A binding site built entirely from loops poses a mixed chemical problem: charged side chains, hydroxyl groups and exposed backbone lie beside small nonpolar patches, and a binder must make up for the water it displaces from the polar groups. The site studied here lay on an Aspergillus protein annotated as a ubiquitin 3 binding protein But2 C-terminal domain-containing protein, and its partner was a helical minibinder of 74 residues.

Target sequence, possibly a single domain of the protein: MHFFKTISFLAALVSIATAVPAPSACTTIYPSIARVDAAQPVASYLPGFRVSQEANAAKKQDTFIEFTVPQGVWGCTLSYSIPAGTPVNTVGLAPVEVFSAGPLSRSPRGIDISWDYCPAPISLVGSVKFESGASNRVINSFACAGTMTYRLSISNGYSSKTSVEFAQAPGVGLRMSYNC

Starting binder sequence: NAEEAKKIMRMLRRIFARQFGDDSADSWSDEEVSERLLARLREAGLLDAFLAGDKSPFGPHEVRALGALVEARQ

Folding the sequences together gives this model.
Amino acid sequence: MHFFKTISFLAALVSIATAVPAPSACTTIYPSIARVDAAQPVASYLPGFRVSQEANAAKKQDTFIEFTVPQGVWGCTLSYSIPAGTPVNTVGLAPVEVFSAGPLSRSPRGIDISWDYCPAPISLVGSVKFESGASNRVINSFACAGTMTYRLSISNGYSSKTSVEFAQAPGVGLRMSYNC
Amino acid sequence: NAEEAKKIMRMLRRIFARQFGDDSADSWSDEEVSERLLARLREAGLLDAFLAGDKSPFGPHEVRALGALVEARQ
Repeated sequence: MHFFKTISFLAALVSIATAVPAPSACTTIYPSIARVDAAQPVASYLPGFRVSQEANAAKKQDTFIEFTVPQGVWGCTLSYSIPAGTPVNTVGLAPVEVFSAGPLSRSPRGIDISWDYCPAPISLVGSVKFESGASNRVINSFACAGTMTYRLSISNGYSSKTSVEFAQAPGVGLRMSYNC
Repeated sequence: NAEEAKKIMRMLRRIFARQFGDDSADSWSDEEVSERLLARLREAGLLDAFLAGDKSPFGPHEVRALGALVEARQ
């Protein structure tokens, strides 16, 4: 009799712990970011947004972005925003392709990926041509998942020297919005 | 295969540089890297800890490469 009543109290406590409502506001979040470099194939902790290649697609650099998305939100939309006056350093004309990818490996020091050990691209989900000057564009929308990871690379259809580099930060660059 | 062995050796050089703050391994042969890395990890107590299951000083790809080195030397 006492044992049965104790179980009932624990069930009630679990119900209270699960009463927190899901976020409902239109929200924009910013990614964790990590860069890989074919010329430094085991280097990790490379900062900043850069995608590039030399002629004949040599010495590629790719950037990964990863979003942690709350449970119970909808309409996960990947976009980018470049405010007026933000430096965007570009060489060449090739577009940047956006691929879905698996989650990024981590060590005690943070995201730990390298050219030799990073997620392969899964599906092409968009193409972006970053331009000088203010811009704000939607790339694609997805069903929300707890972790959403993307690999950005100079388009495989081009062999020309190309680079795109800018300071990714809150309010600048790649972002995800939900419940909008 | 030969490509996977190259990746392992690049990772072993990275372990040396990261753990000891010393990029000398970039100039060593693969054999020298293997020998000196194990010796320096032993001196630091990290090799015995690794063999006992304490992988915490290393990332997951470092663990795989160091494991391959240890296995090859048995």

The site comprised target residues P41, V42, S44 and Y45 in one stretch, and S105, R106, S107, P108, D112, D116 and Y117 in another. In the starting model, binder helix 1 presented K7, R10, M11, R14 and R18 to the target, while helix 5 presented H61. A script chose the mutations, and each variant was compared with the baseline, meaning the best design up to that point. All structures were computed, and every outcome reflects a predicted interface score rather than a measured affinity.

## Variant 1: position 59

The first mutation was G to D at position 59, in a binder loop where the glycine grazed target S107 and D112. The calculation strongly disfavored the variant, and the starting design remained the baseline.

No reliable binding pose was obtained. An aspartate here would probably bring negative charge close to target D112, and the loop may also have depended on the small size or backbone freedom of glycine.

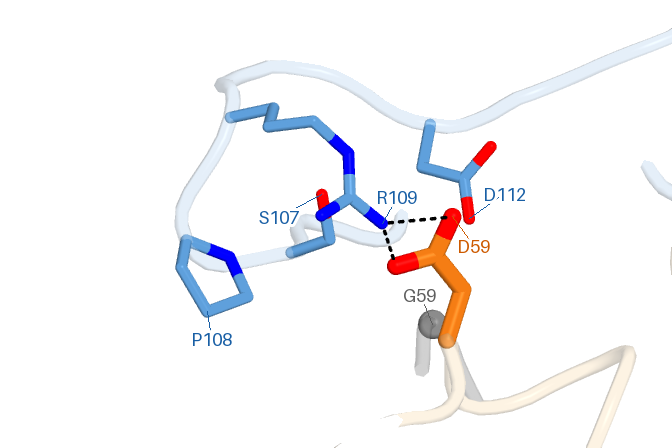
G to D at position 59 with target S107, P108, R109 and D112, showing the old residue in gray, the new side chain in orange and target residues in blue. In every panel, a dashed line is a polar contact in that particular model; the description keeps to bonds found in a majority of the models.

## Variant 2: position 64

In helix 5, R to Q at position 64 replaced an arginine in marginal contact with target Y117. This variant was superior by the score and became the baseline.

Q64 touched Y117 just as lightly, so the contacts at this position did not explain the gain. Glutamine preserved a polar side chain while removing a positive charge that had formed no salt bridge with the target.

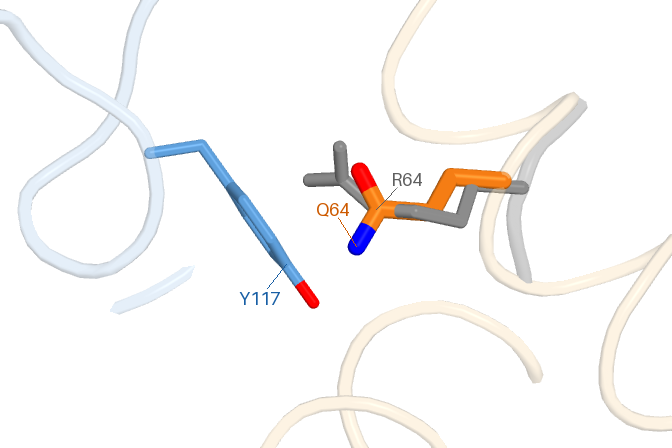
R to Q at position 64, beside target Y117.

## Variant 3: position 61

The mutation H to S at position 61 removed a helix 5 histidine that hydrogen-bonded to target S105 and rested against both S105 and Y117. The result was far inferior by the score, and histidine was retained.

S61 still met Y117 but no longer engaged S105. Elsewhere, binder R14 lost a hydrogen bond to target S44, and binder E62 came near the like charge of target D112. Serine was probably too short to span S105 and Y117 as the imidazole ring had, allowing the interface to shift.

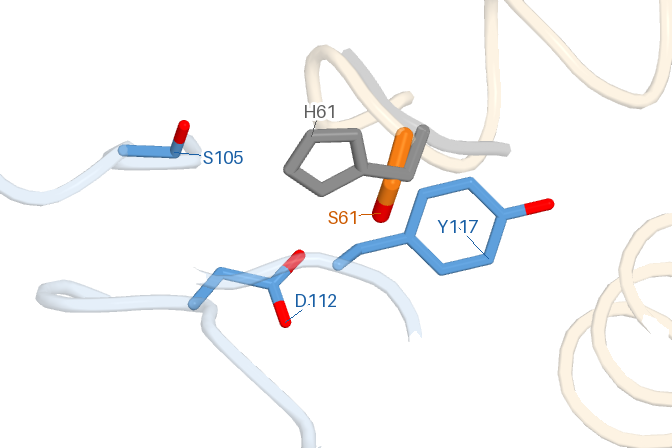
H to S at position 61, with target S105, D112 and Y117.

## Variant 4: positions 7, 8, 10 and 14

Helix 1 received K to R at position 7, I to M at position 8, R to P at position 10 and R to Q at position 14. In the baseline, K7 lay against target D116, and I8 brushed target Y117. R10 contacted target P41 and V42 and formed a salt bridge with D116. R14 lay along target V42, hydrogen-bonded to its backbone and to S44, and paired with D112. The combination was heavily disfavored by the calculation and was discarded.

The binder could not be placed on the target with confidence. Proline lacks the amide hydrogen that sustains a helix, and neither it nor glutamine can form a salt bridge. These were plausible causes, although the effects of the individual mutations could not be separated.

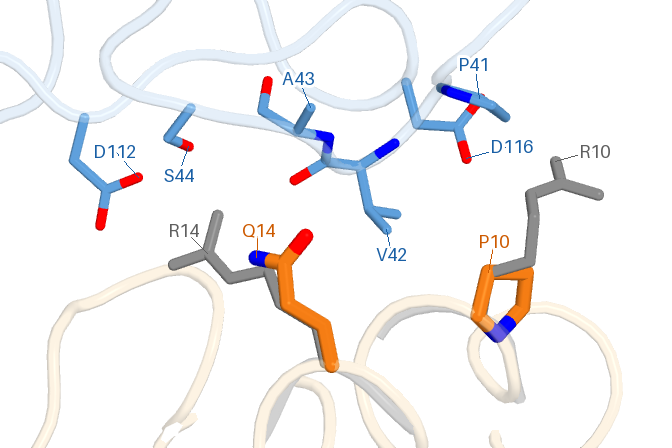
R to Q at position 14 and R to P at position 10, overlaid on the baseline pose, with target P41, V42, A43, S44, D112 and D116.

## Variant 5: position 62

With E to Q at position 62, helix 5 gave up a carboxylate that had formed a salt bridge with target R109. By the score, the variant was markedly inferior, leaving the baseline unchanged.

The prediction yielded no dependable pose. Because glutamine nearly matches glutamate in size, the lost charge was the likely cause. The variant did not establish whether that charge mattered through the salt bridge itself or through the wider electrostatics of the binder.

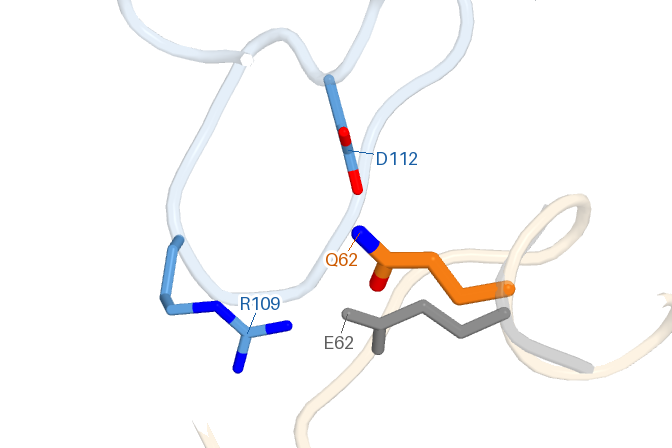
E to Q at position 62, superimposed on the baseline pose, with target R109 and D112.

## Variant 6: position 57

The loop mutation P to Y at position 57 replaced a proline that only skimmed target R109. The calculation disfavored it, and it was not carried forward.

Y57 found no persistent partner on the target, while R109 lost both its contact with binder R18 and its salt bridge with binder E62. The bulky ring may have disturbed the loop while contributing nothing to the interface.

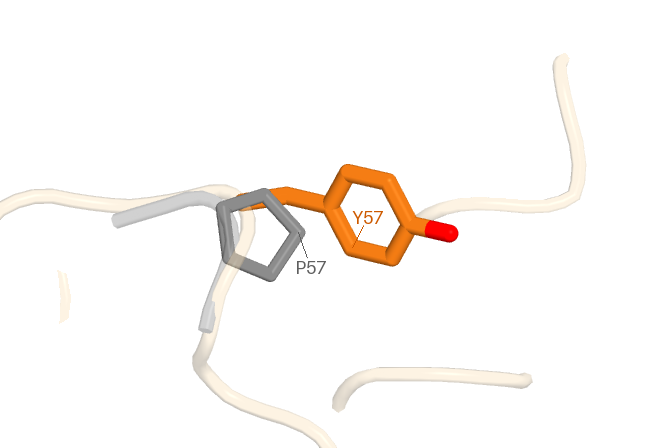
P to Y at position 57, with no target residue near enough to be drawn.

## Variant 7: position 60

At the start of helix 5, P to V at position 60 altered a residue in glancing contact with target S105, R106 and D112. The score was essentially unchanged, so the baseline kept its proline.

V60 settled against D112 and formed a backbone hydrogen bond to it, consistent with valine having the amide hydrogen that proline lacks. Binder K7 also gained contact with target Y117. However, binder H61 no longer nestled against target S105, and binder R18 and E62 lost their interactions with target R109. Gains and losses may have cancelled. The result also suggested that losing the R109 contacts did not by itself account for variants 5 and 6.

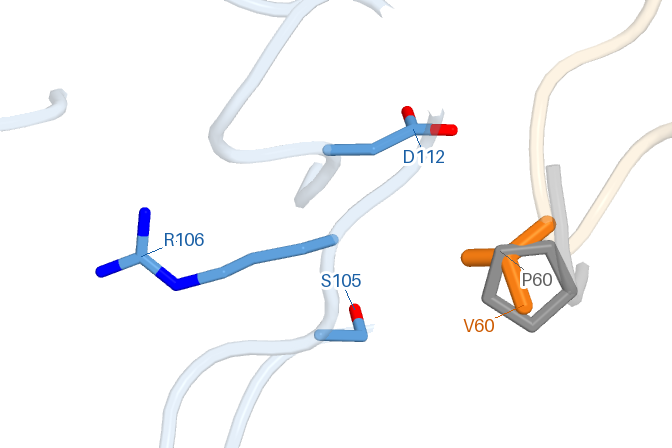
P to V at position 60, with target S105, R106 and D112.

## Variant 8: positions 27, 55, 60 and 70

P to V at position 60 returned alongside S to E at position 27 in helix 2, K to E at position 55 in a loop, and V to I at position 70 in helix 5. P60 lightly touched target S105, R106 and D112, whereas the other three residues had no lasting target contact. The calculation favored this variant, and all four mutations entered the baseline.

V60 again contacted D112 and made the backbone hydrogen bond, and binder K7 again reached target Y117. Binder H61 lost its close fit against target S105 but kept the hydrogen bond, and the salt bridge from binder E62 to target R109 disappeared. E27, E55 and I70 did not engage the target consistently.

Since V60 alone had been neutral, the gain presumably required at least one of its companions, though the contacts did not reveal which. A more negative binder may have suited the target loop bearing R106 and R109.

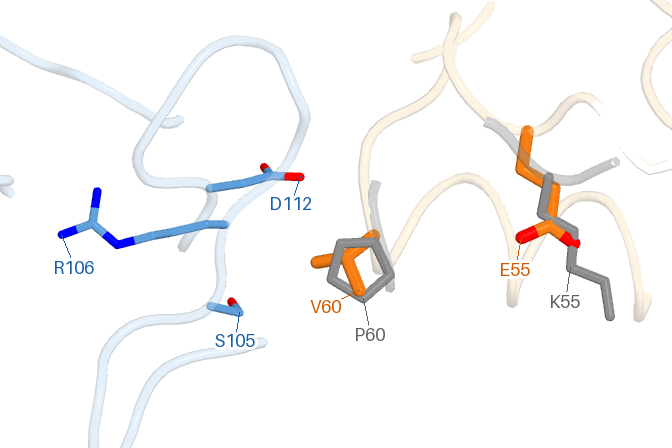
P to V at position 60 and K to E at position 55, with target S105, R106 and D112.

## Variant 9: positions 7, 14, 59 and 61

This variant combined K to Q at position 7, R to M at position 14, G to D at position 59 and H to Y at position 61. K7 had rested on target D116 and Y117, while R14 had contacted target V42, hydrogen-bonded to its backbone and paired with D112. G59 had grazed target S107 and D112, and H61 had linked target S105 and Y117. The variant proved far inferior by the score, and none of its mutations was kept.

No credible pose emerged. The aspartate at position 59 had been strongly disfavored alone in the starting design and might have sufficed here. Removing positive charges opposite the target aspartates and enlarging the ring at position 61 could have added to the penalty.

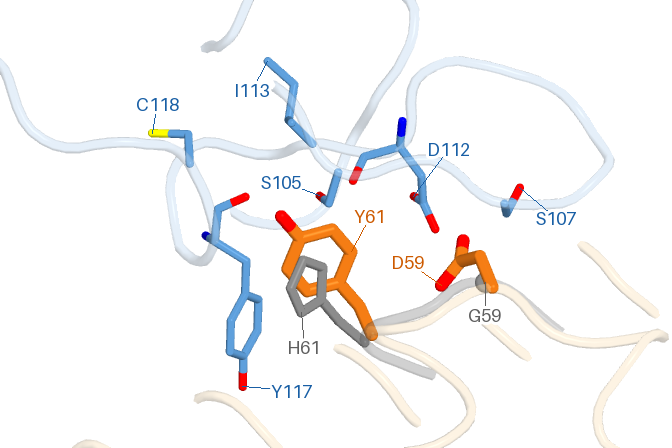
H to Y at position 61 and G to D at position 59, overlaid on the baseline pose, with target S105, S107, D112, I113, Y117 and C118.

## Variant 10: position 57

The next mutation was P to N at position 57, where the loop proline by now made no sustained target contact. The variant was favored by the calculation and replaced the baseline.

N57 likewise had no regular partner on the target, but nearby binder V60 gained a backbone hydrogen bond to target S107. The benefit was therefore probably indirect. Asparagine is small and readily adopts turn conformations, so it may have let the loop settle in a way that neither rigid proline nor the larger tyrosine tried earlier allowed.

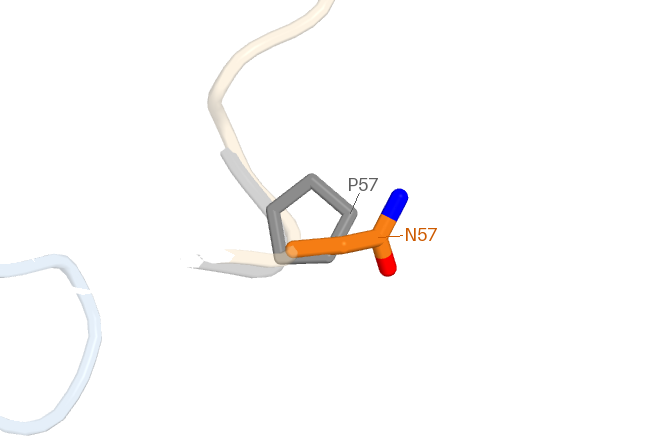
P to N at position 57, with no target residue within drawing range.

## Variant 11: position 10

In helix 1, R to V at position 10 removed the arginine that lay across target P41 and V42 and paired with D116. The calculation disfavored this by a wide margin, and R10 stayed.

The complex could no longer be modelled with confidence. Valine is nonpolar but has neither the reach nor the charge to pair with D116, and its branched side chain is also less suited to a helix. Any of these could have contributed.

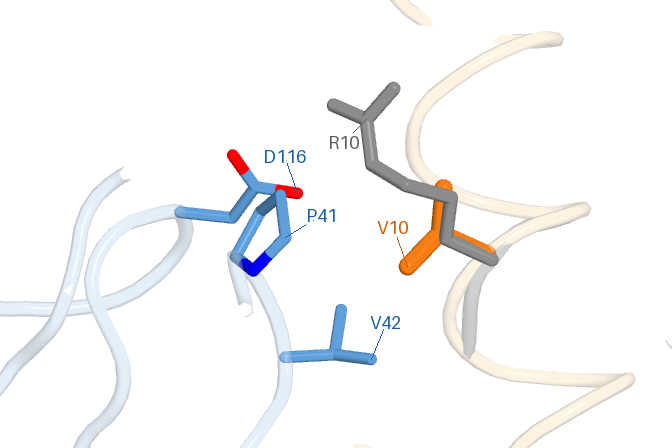
R to V at position 10, placed on the baseline pose, with target P41, V42 and D116.

## Variant 12: position 10

R to Y at position 10 substituted an aromatic ring for the same arginine, the partner of target P41, V42 and D116. This variant was also greatly inferior by the score, and the baseline stood.

Again there was no trustworthy pose. Tyrosine offered bulk and a hydrogen-bonding group, yet did not stand in for arginine. Together with the valine result, this suggested that the position needed a positive charge at the end of a long, flexible chain.

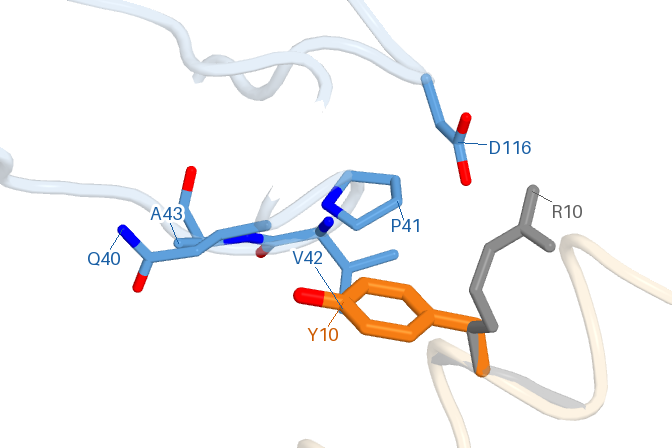
R to Y at position 10, placed on the baseline pose, with target Q40, P41, V42, A43 and D116.

## Variant 13: positions 10, 11, 14 and 58

R to Y at position 10 was joined by M to F at position 11, R to M at position 14 and F to Y at position 58. R10 and R14 had tied the target loop around V42 to D116 and D112, respectively. M11 had contacted target V42 and Y117, and loop residue F58 had just reached target P108. The calculation strongly disfavored the set, which was dropped.

The placement of the binder was uncertain. Tyrosine at position 10 had produced a similar outcome alone, so the other mutations could not be judged, beyond their failure to compensate for it.

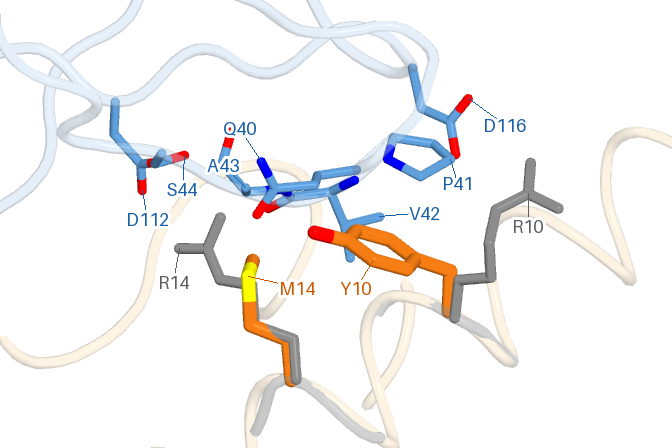
R to Y at position 10 and R to M at position 14, superimposed on the baseline pose, with target Q40, P41, V42, A43, S44, D112 and D116.

## Variant 14: position 39

In helix 3, A to E at position 39 changed a residue with no consistent target contact. Variant and baseline were about level by the score, and alanine was retained.

E39 did not engage the target either. The added carboxylate was probably accommodated away from the interface.

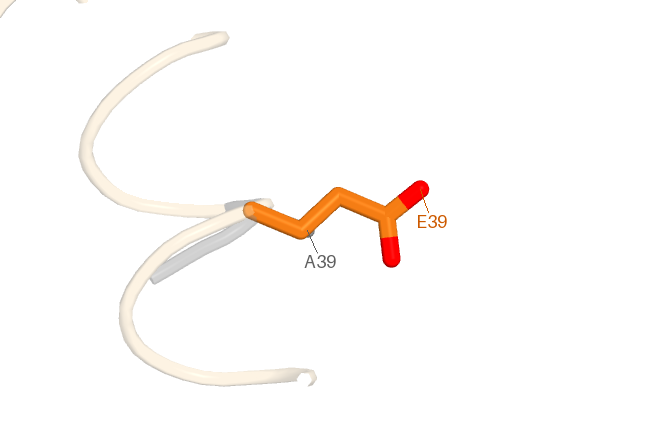
A to E at position 39, with no target residue close enough to appear.

## Variant 15: position 26

The mutation D to L at position 26 replaced a helix 2 aspartate that had no persistent contact with the target. The variant was far inferior by the score and was not adopted.

L26 also lacked a target partner, but the hydrogen bonds from binder R14 to target S44 and from binder V60 to target S107 were lost. Direct contacts did not explain this. Aspartate often stabilizes the start of a helix or pairs with nearby basic residues, so D26 may have supported the fold that positioned the interface.

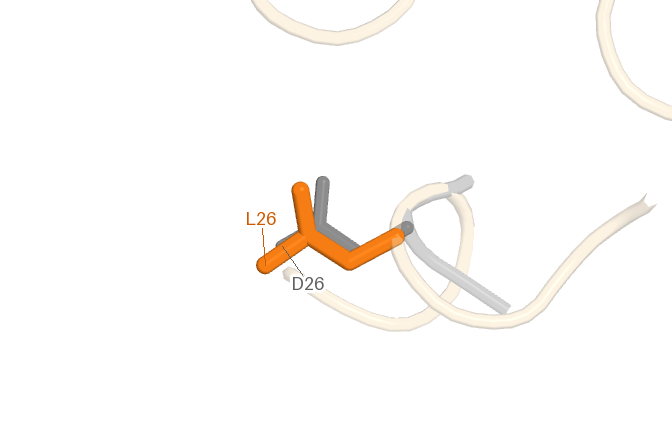
D to L at position 26, with no target residue near enough to be shown.

## Final design

The best design was variant 10, with the sequence: NAEEAKKIMRMLRRIFARQFGDDSADEWSDEEVSERLLARLREAGLLDAFLAGDESNFGVHEVQALGALIEARQ

It was far superior to the starting design by the score, and its interface was predicted with confidence. It carried S to E at position 27, K to E at position 55, P to N at position 57, P to V at position 60, R to Q at position 64 and V to I at position 70.

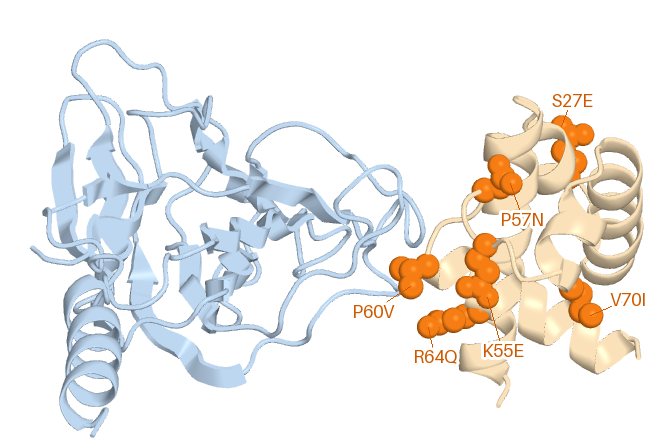
The final complex, with the target in pale blue, the binder in pale orange and side chains that differ from the start as orange spheres.

## What the predictions favored

The predictions favored a helix presenting long, basic side chains to the target aspartates. Binder R10 paired with target D116 while covering P41 and V42, and binder R14 paired with target D112 while hydrogen-bonding to S44 and the V42 backbone. Binder K7 and the nonpolar M11 both met target Y117, with K7 also against D116 and M11 against V42. Among these, only R10 was tested by single mutations, so the case for the others rested mainly on their modelled contacts.

Around helix 5, the calculation preferred histidine at position 61 to span target S105 and Y117, glycine at 59, glutamate at 62 and neutral glutamine at 64. Valine at 60 supplied a backbone hydrogen bond to target S107 once asparagine occupied position 57.

The predictions argued against uncharged replacements for binder R10 or E62, an acid at position 59 beside target D112, a short side chain at 61 and a bulky ring at 57. They also disfavored leucine in place of binder D26, even though that residue lay outside the modelled interface.